# Designing a nanobody against a Lachnospiraceae ubiquitin-like domain

This site asks a binder to pair with an exposed strand edge and cover hydrophobic side chains beside a helix, all among acidic groups that are costly to strip of water. The target is a ubiquitin-like domain-containing protein from Lachnospiraceae, and the binder is a nanobody. All structures and effects here are computed, and none is measured.

Target sequence: MENIIVTVTDEAGHFSYDIEVSTKLEMNKLLNDIVEALNGYNPELFLNALRYEVVCIRTNRIIGSGDTLEDAGIWNGDILVLKRKESTYE

Starting nanobody: EVQLQASGGGLVQAGGSLRLSCAASRSNISDFIMGWYRQAPGKQRELVASILDDDATMYPDSVKGRFAISRDNAENTVYLQMNSLKPEDTAVYYCNTIDRLKRHFWGQGTQVTVSS

Backbone model:
């Protein structure tokens, strides 16, 4: 099965979108595309893909930016949460 | 620069359907991110459908299962099929494209009015 539907949301609950996408798409490409589409709707809530990592709720694991959804074992119906990365300067 | 022409809006009763078209000229849009947005009076513009450059599609919960975006590369046109329309779908609908240089281009809006 080439395509699955996943839900993408942020930690704060500002947005929730259903995305139909190929399981062969790399996570960094998907994240960049989602951010670009969302930034077109509200530029004052500018999202920067470089500041986020993606966590699958079911597995409780970060999806590597170079991994496909297939590599990460993501299933149809999974919820992917955009979490802000921690600062490297503490 | 790409130019976008949105059409297909109108008045429809609740439960009805409409199909919006967004015809592009001056650039091929086959590898662009395309989107449909709407803005109701007094509200912020919101994304209601997007088709990404790899043909992934995204929809908010408010239109889930009712709206479908598609792209026809031969006609250089993007469509929004809107089914099971509700009065809260009343808005001006705009199409948008994001080119390879991340520049955003907007069409003029088309009014959709859903009566109860």

Numbering is sequential along each chain, without antibody conventions. In the starting model, the binder's CDR2 residues T57 and Y59 form backbone hydrogen bonds with target strand residues E20 and D18. Between them, M58 reaches target Y17, I19, I34 and L38. The binder's L52 and D53 face the helix around target D33, and CDR3 meets it at E36 and G40. Each variant is built on the current lead, initially this sequence, and compared with it. Mutations always refer to the binder.

## A56R and T57F

With A56R and T57F, predicted binding is greatly reduced. A56 rests against target V21 and T57 pairs with E20, but the variant has no reliable pose. Two bulky replacements may crowd the strand edge, although their effects cannot be separated.

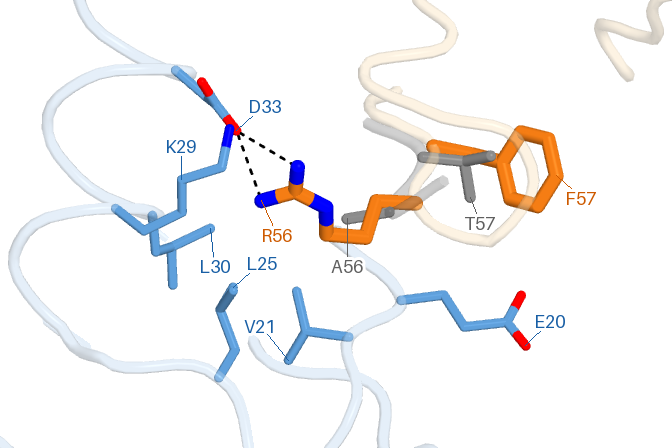
A56R and T57F near target E20, V21 and L25, with old side chains gray, new ones orange and target residues blue. These views use one predicted model apiece and draw its polar contacts as dashes; the text goes by what most predictions agree on, which may be fewer bonds.

## S50R and Y59N

Combining S50R with Y59N sharply reduces predicted binding, and the complex cannot be modelled confidently. In the lead, S50 only grazes target A37, while Y59 pairs with D18. Arginine may be too large for that spot, or losing the ring at 59 may matter.

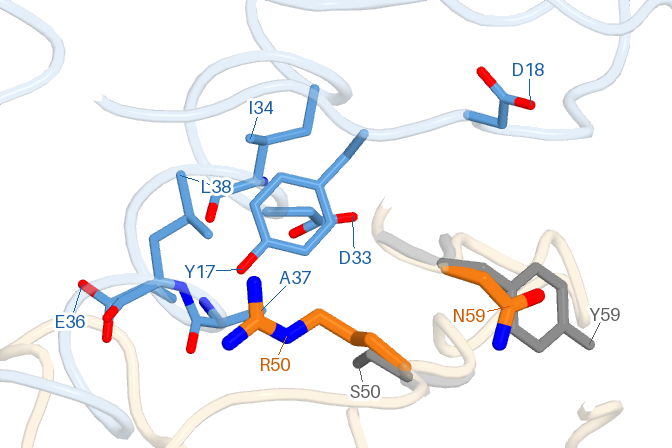
S50R and Y59N, laid onto the earlier pose, near target D18 and A37.

## T57L

T57L improves predicted binding. Leucine keeps the backbone hydrogen bond to target E20 and adds side-chain contact with it, plausibly because it reaches the glutamate's nonpolar stem. The binder's D61 also gains a hydrogen bond to target S16. This variant becomes the current lead.

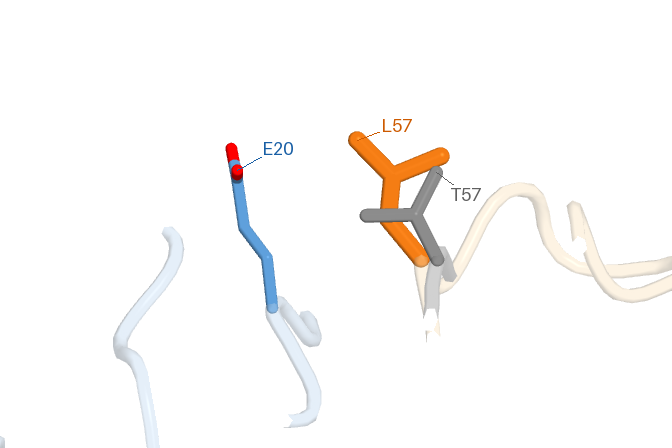
T57L beside target E20.

## D55K and L57N

Predicted binding is reduced by D55K with L57N. Where D55 hardly meets target E20, K55 gains packing and a backbone hydrogen bond with S22. However, N57 retains only its backbone bond to E20, and the binder's D54 and M58 lose touch with target L25 and L38, respectively. These losses seem to outweigh the new contact.

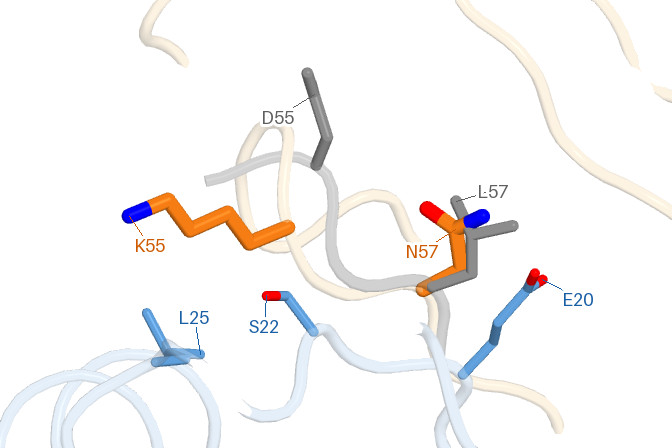
D55K and L57N near target E20, S22 and L25.

## Y59D and K102Y

Y59D and K102Y together leave predicted binding greatly reduced, with no dependable pose. Y59 pairs with target D18 in the lead, so aspartate would bring like charges together. Replacing K102 also removes a positive charge lying against target E36. Either could hurt at an acidic site.

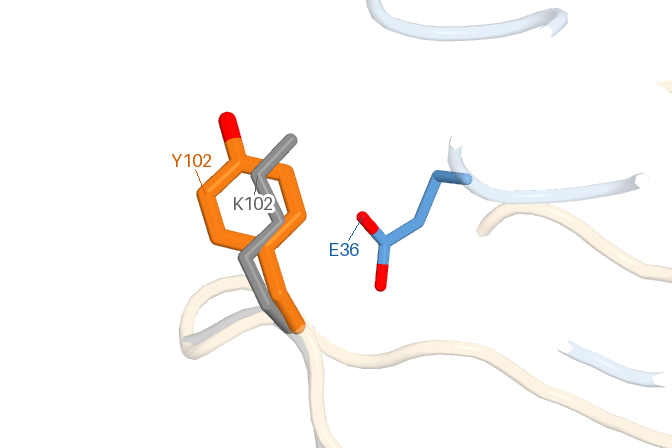
K102Y, laid onto the earlier pose, beside target E36.

## L57T and Y59H

For L57T with Y59H, predicted binding is reduced. Both backbone bonds, to target E20 and D18, survive, and the binder's L47 gains contact with A37, but the packing on E20 disappears. Undoing the earlier leucine gain could explain the result without any penalty from histidine.

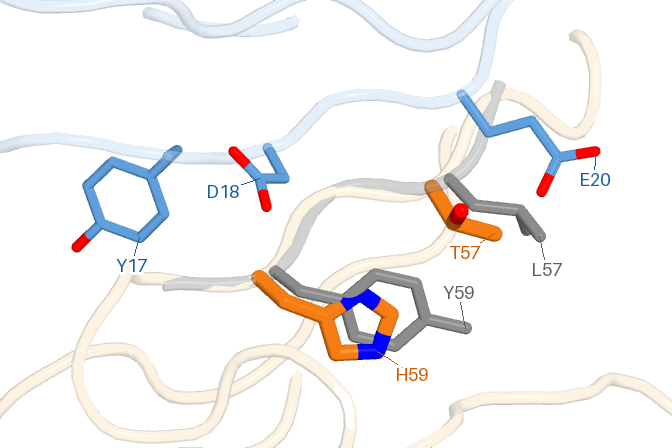
L57T and Y59H along target Y17, D18 and E20.

## L57N and K102N

L57N paired with K102N brings a large reduction in predicted binding. N57 again keeps the backbone bond but loses packing on target E20, and M58 again loses L38. N102 still touches target E36, though without lysine's complementary charge, which may add to the cost.

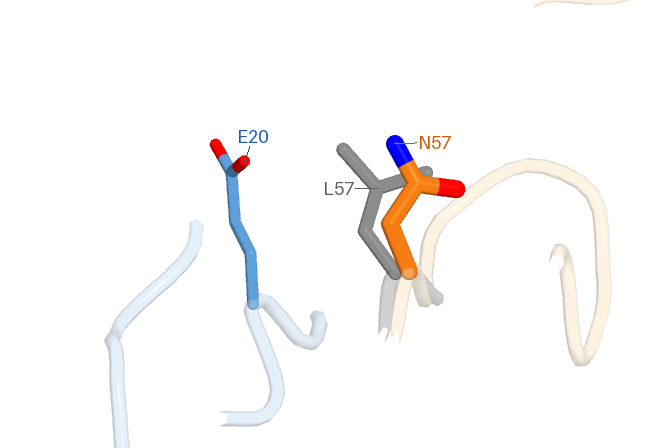
L57N beside target E20.

## M58F

On its own, M58F reduces predicted binding. Phenylalanine retains target Y17, I19 and I34 but misses L38. The binder's D54 and A56 also lose their contacts with L25 and V21, and I98 shifts from E36 to G40. A rigid ring apparently fits this hydrophobic groove less well than flexible methionine, disturbing the neighboring loop.

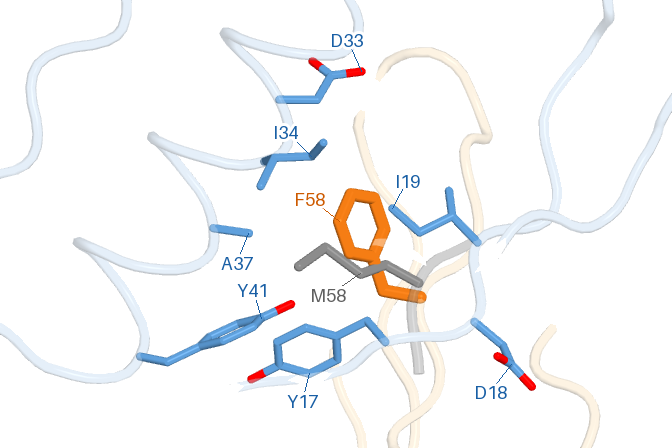
M58F among target Y17, I19 and I34.

## L52F and L57P

Predicted binding is greatly reduced when L52F accompanies L57P, and no trustworthy pose emerges. Proline lacks an amide hydrogen and restricts the backbone, so it likely disrupts pairing with target E20. Phenylalanine could also crowd target D33, where L52 normally rests.

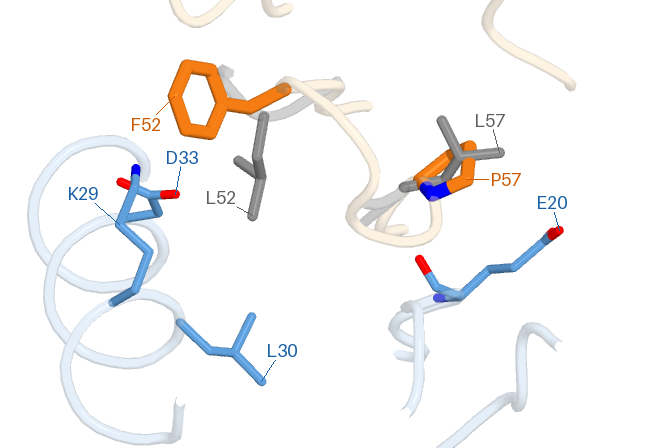
L52F and L57P, laid onto the earlier pose, near target E20 and D33.

## L57K and Y59R

L57K with Y59R leaves predicted binding essentially unchanged. Both backbone bonds remain, while position 57 loses its packing on target E20. Attraction to the acidic strand may compensate, although neither new residue forms a modelled salt bridge. The current lead keeps L57 and Y59.

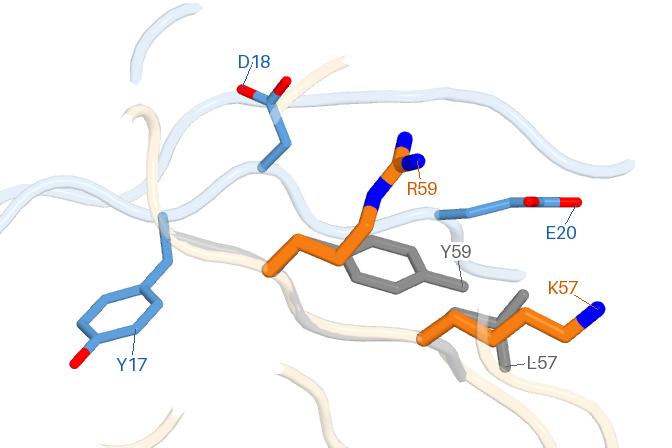
L57K and Y59R along target Y17, D18 and E20.

## D55K and M58Y

Introducing D55K and M58Y greatly reduces predicted binding and leaves the pose uncertain. D55 has little contact to lose, whereas M58 fills the groove between strand and helix. A rigid ring with a hydroxyl to bury is the likelier problem, given the M58F result, but it is not tested alone.

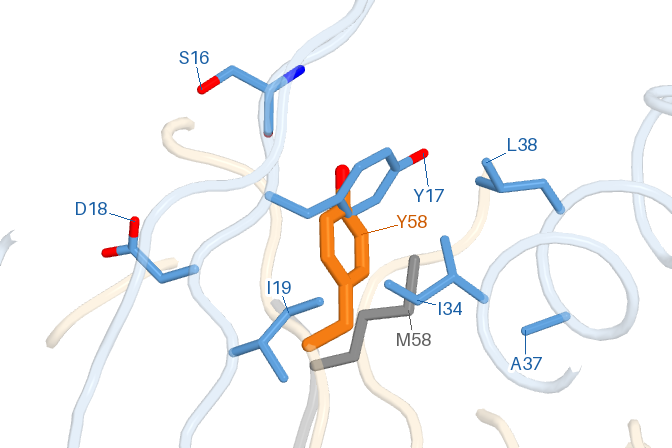
M58Y, laid onto the earlier pose, among target Y17, I19, I34 and L38.

## F32Y and D53Y

With F32Y and D53Y, predicted binding is improved. D53 forms a salt bridge with target K29 but sits near the like-charged D33. Y53 gives up both interactions and lies against D33, while the binder's L52 gains contact with I34. Relief of repulsion is a plausible cause. Position 32 has no persistent target contact with either residue, though an indirect effect remains possible. Both mutations join L57 in the current lead.

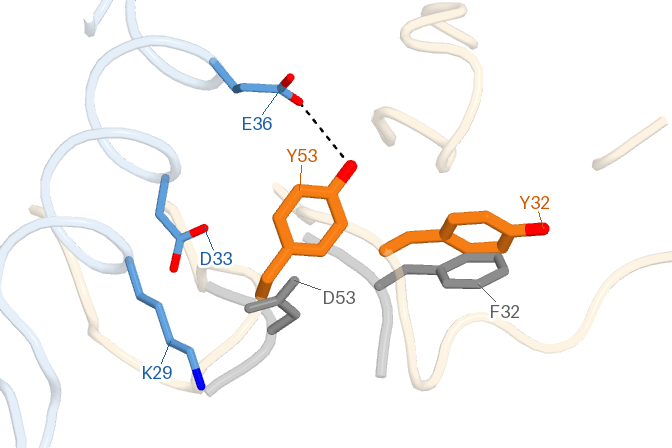
F32Y and D53Y near target K29, D33 and E36.

## L57K

Predicted binding is about unchanged by L57K alone. Here lysine keeps both the backbone bond and the packing on target E20, suggesting that its long hydrocarbon stem can stand in for leucine. Elsewhere, gains such as a hydrogen bond from the binder's H104 to target G40 come with losses such as K102's contact with E36. L57 is retained.

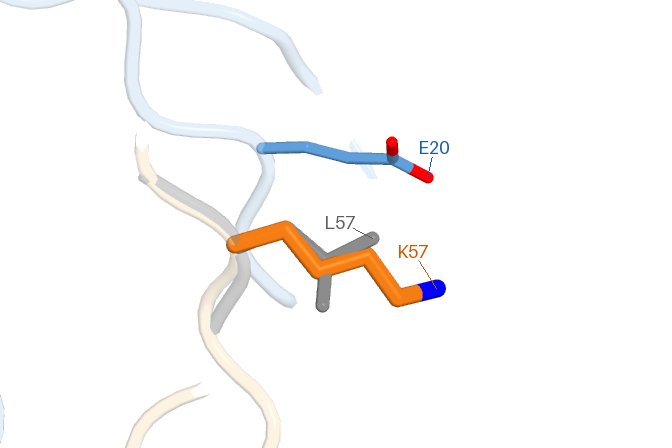
L57K beside target E20.

## I33K and L57E

The I33K and L57E variant shows greatly reduced predicted binding. In CDR1, I33's packing on target E36 gives way to salt bridges from K33 to target D33 and E36. E57 keeps its backbone bond but trades packing on E20 for a close approach of like charges, and L52 loses target I34. Repulsion at the strand, or the cost of burying lysine, may outweigh the salt bridges.

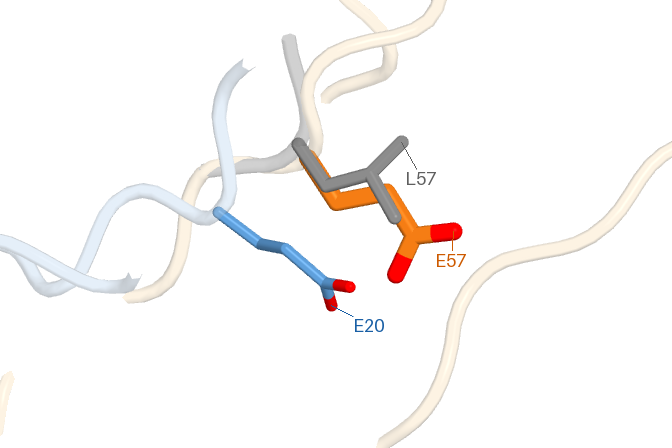
L57E beside target E20.

## Y53S and Y59W

Y53S together with Y59W improves predicted binding. Where Y53 only packs on target D33, S53 hydrogen-bonds to it, including through the backbone. W59 preserves the backbone bond to D18 and adds packing across target I5, D18 and E20, probably thanks to its broader ring. The binder's W106 gains contact with target Y41, although L52 loses I34. Either mutation could drive the gain, and both enter the current lead alongside Y32 and L57.

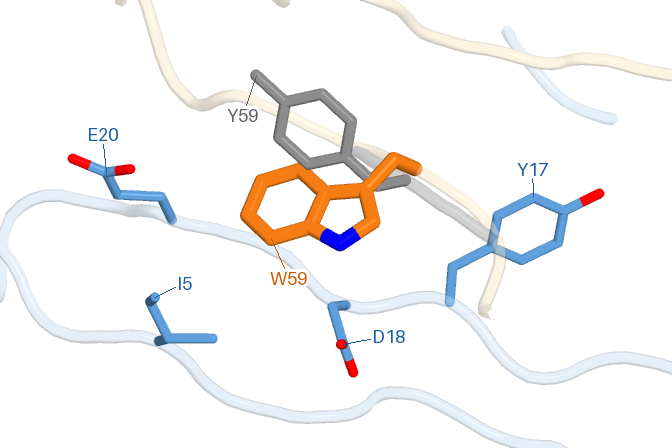
Y59W near target I5, Y17, D18 and E20.

## L52I and D54S

A large reduction in predicted binding follows L52I with D54S. I52 still rests on target D33, but S54 makes no lasting contact, shedding both D54's packing on L25 and its unfavorable proximity to D33. These changes hardly explain so large a drop. Altered CDR2 shape is one possibility.

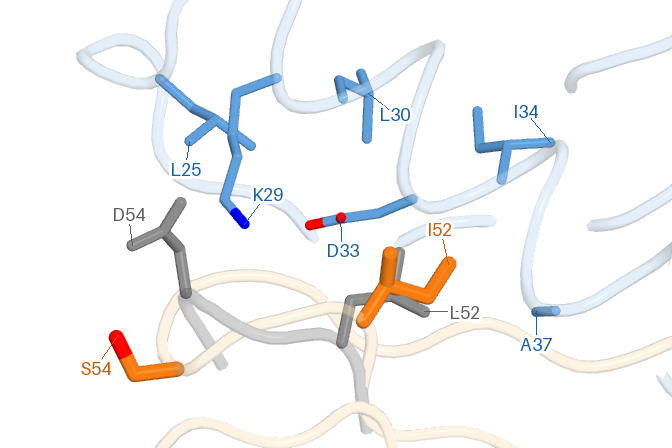
L52I and D54S near target L25, K29 and D33.

## A56G and W59Y

A56G and W59Y reduce predicted binding. Without the methyl group, G56 loses target V21 and only brushes E20. Y59 keeps the backbone bond but lacks tryptophan's packing on I5, D18 and E20. The binder's W106 also loses target Y41, while K64 gains packing on D18. Both mutations remove nonpolar contact, so both may contribute.

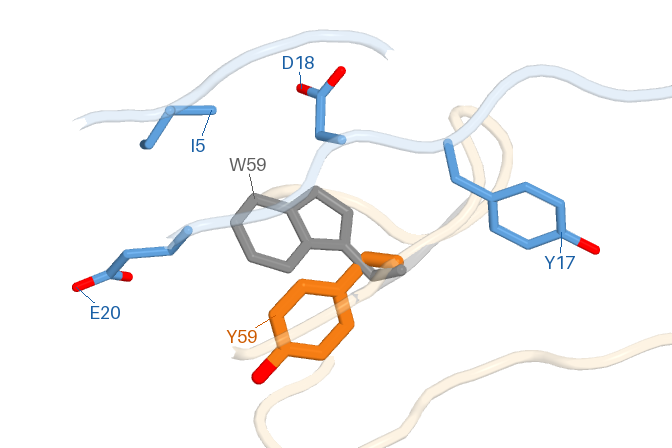
W59Y near target I5, Y17, D18 and E20.

## D54Y and A56Y

Under D54Y and A56Y, predicted binding is greatly reduced. Y54 keeps target L25, adds K29 and removes the like-charge pairing with D33, while Y56 extends from V21 to S22 and L25. The binder's W106 moves from target Y41 to G40. The added contacts do not explain the loss, though two large rings may strain this turn.

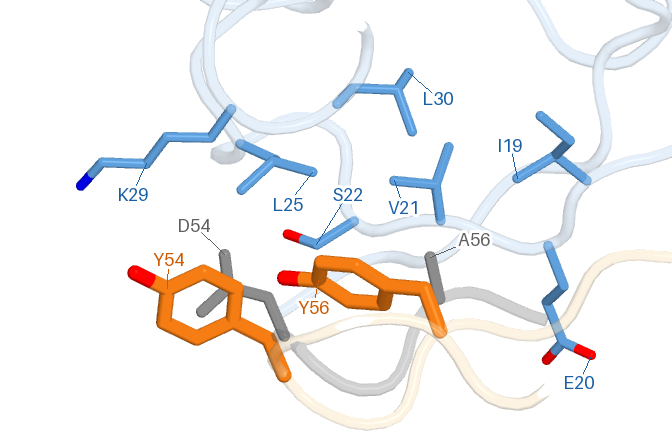
D54Y and A56Y near target V21, S22, L25 and K29.

## L57N and M58A

L57N with M58A reduces predicted binding severely. N57 holds the backbone bond but loses packing on target E20. A58 touches only I19, giving up Y17, I34 and L38 and probably leaving a cavity. New contacts from the binder's L47 to target Y17 and from W106 to G40 evidently do not compensate.

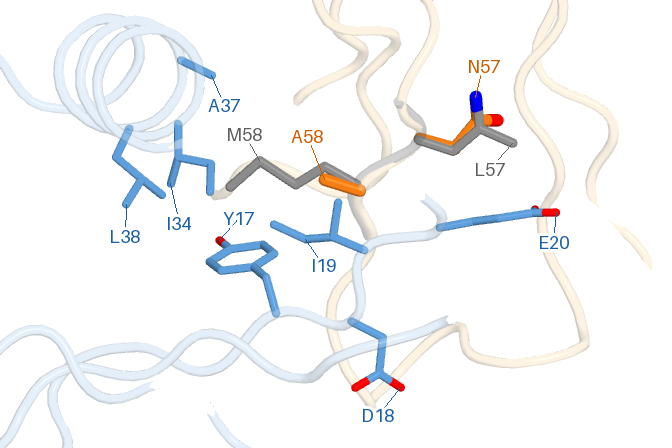
L57N and M58A near target Y17, I19, E20, I34 and L38.

## The final design

The best design is the Y53S and Y59W variant, which differs from the start by F32Y, D53S, T57L and Y59W. Its predicted binding is greatly improved over the starting nanobody, and its interface is modelled with confidence.

Final sequence: EVQLQASGGGLVQAGGSLRLSCAASRSNISDYIMGWYRQAPGKQRELVASILSDDALMWPDSVKGRFAISRDNAENTVYLQMNSLKPEDTAVYYCNTIDRLKRHFWGQGTQVTVSS

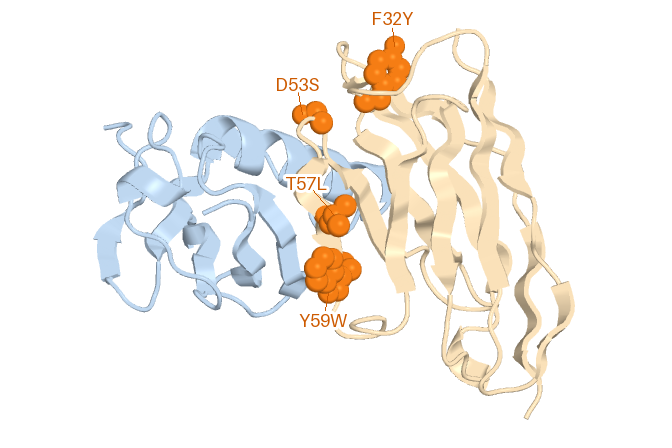
The final complex, with the target pale blue, the binder pale orange and side chains that differ from the start as orange spheres.

## What this target wants

The predictions favor a CDR2 that pairs with the target strand through binder positions 57 and 59. Position 57 suits a side chain with enough hydrocarbon to cover target E20: leucine is the only mutation shown to help by itself, and lysine does about as well. Position 59 appears to suit a broad tryptophan ring over target I5, D18 and E20, although it is never tested alone. Between them, flexible methionine at 58 is favored for the groove lined by Y17, I19, I34 and L38.

Against the helix, the models prefer a neutral residue at 53, with serine hydrogen-bonding to target D33. They support keeping the binder's L52, D54 and small A56, though that evidence comes from paired mutations. Binder Y37 and W106 on target Y41, I98 and K102 on E36, and the K64 salt bridge to D18 fill out the modelled interface.

The predictions argue against acidic residues at 57 or 59, proline or asparagine at 57, rings or alanine at 58, and bulk at 56. Of these, only phenylalanine at 58 is isolated. Extra salt bridges or contacts do not guarantee better predicted binding, and the favored designs preserve both the strand pairing and the fit of the groove.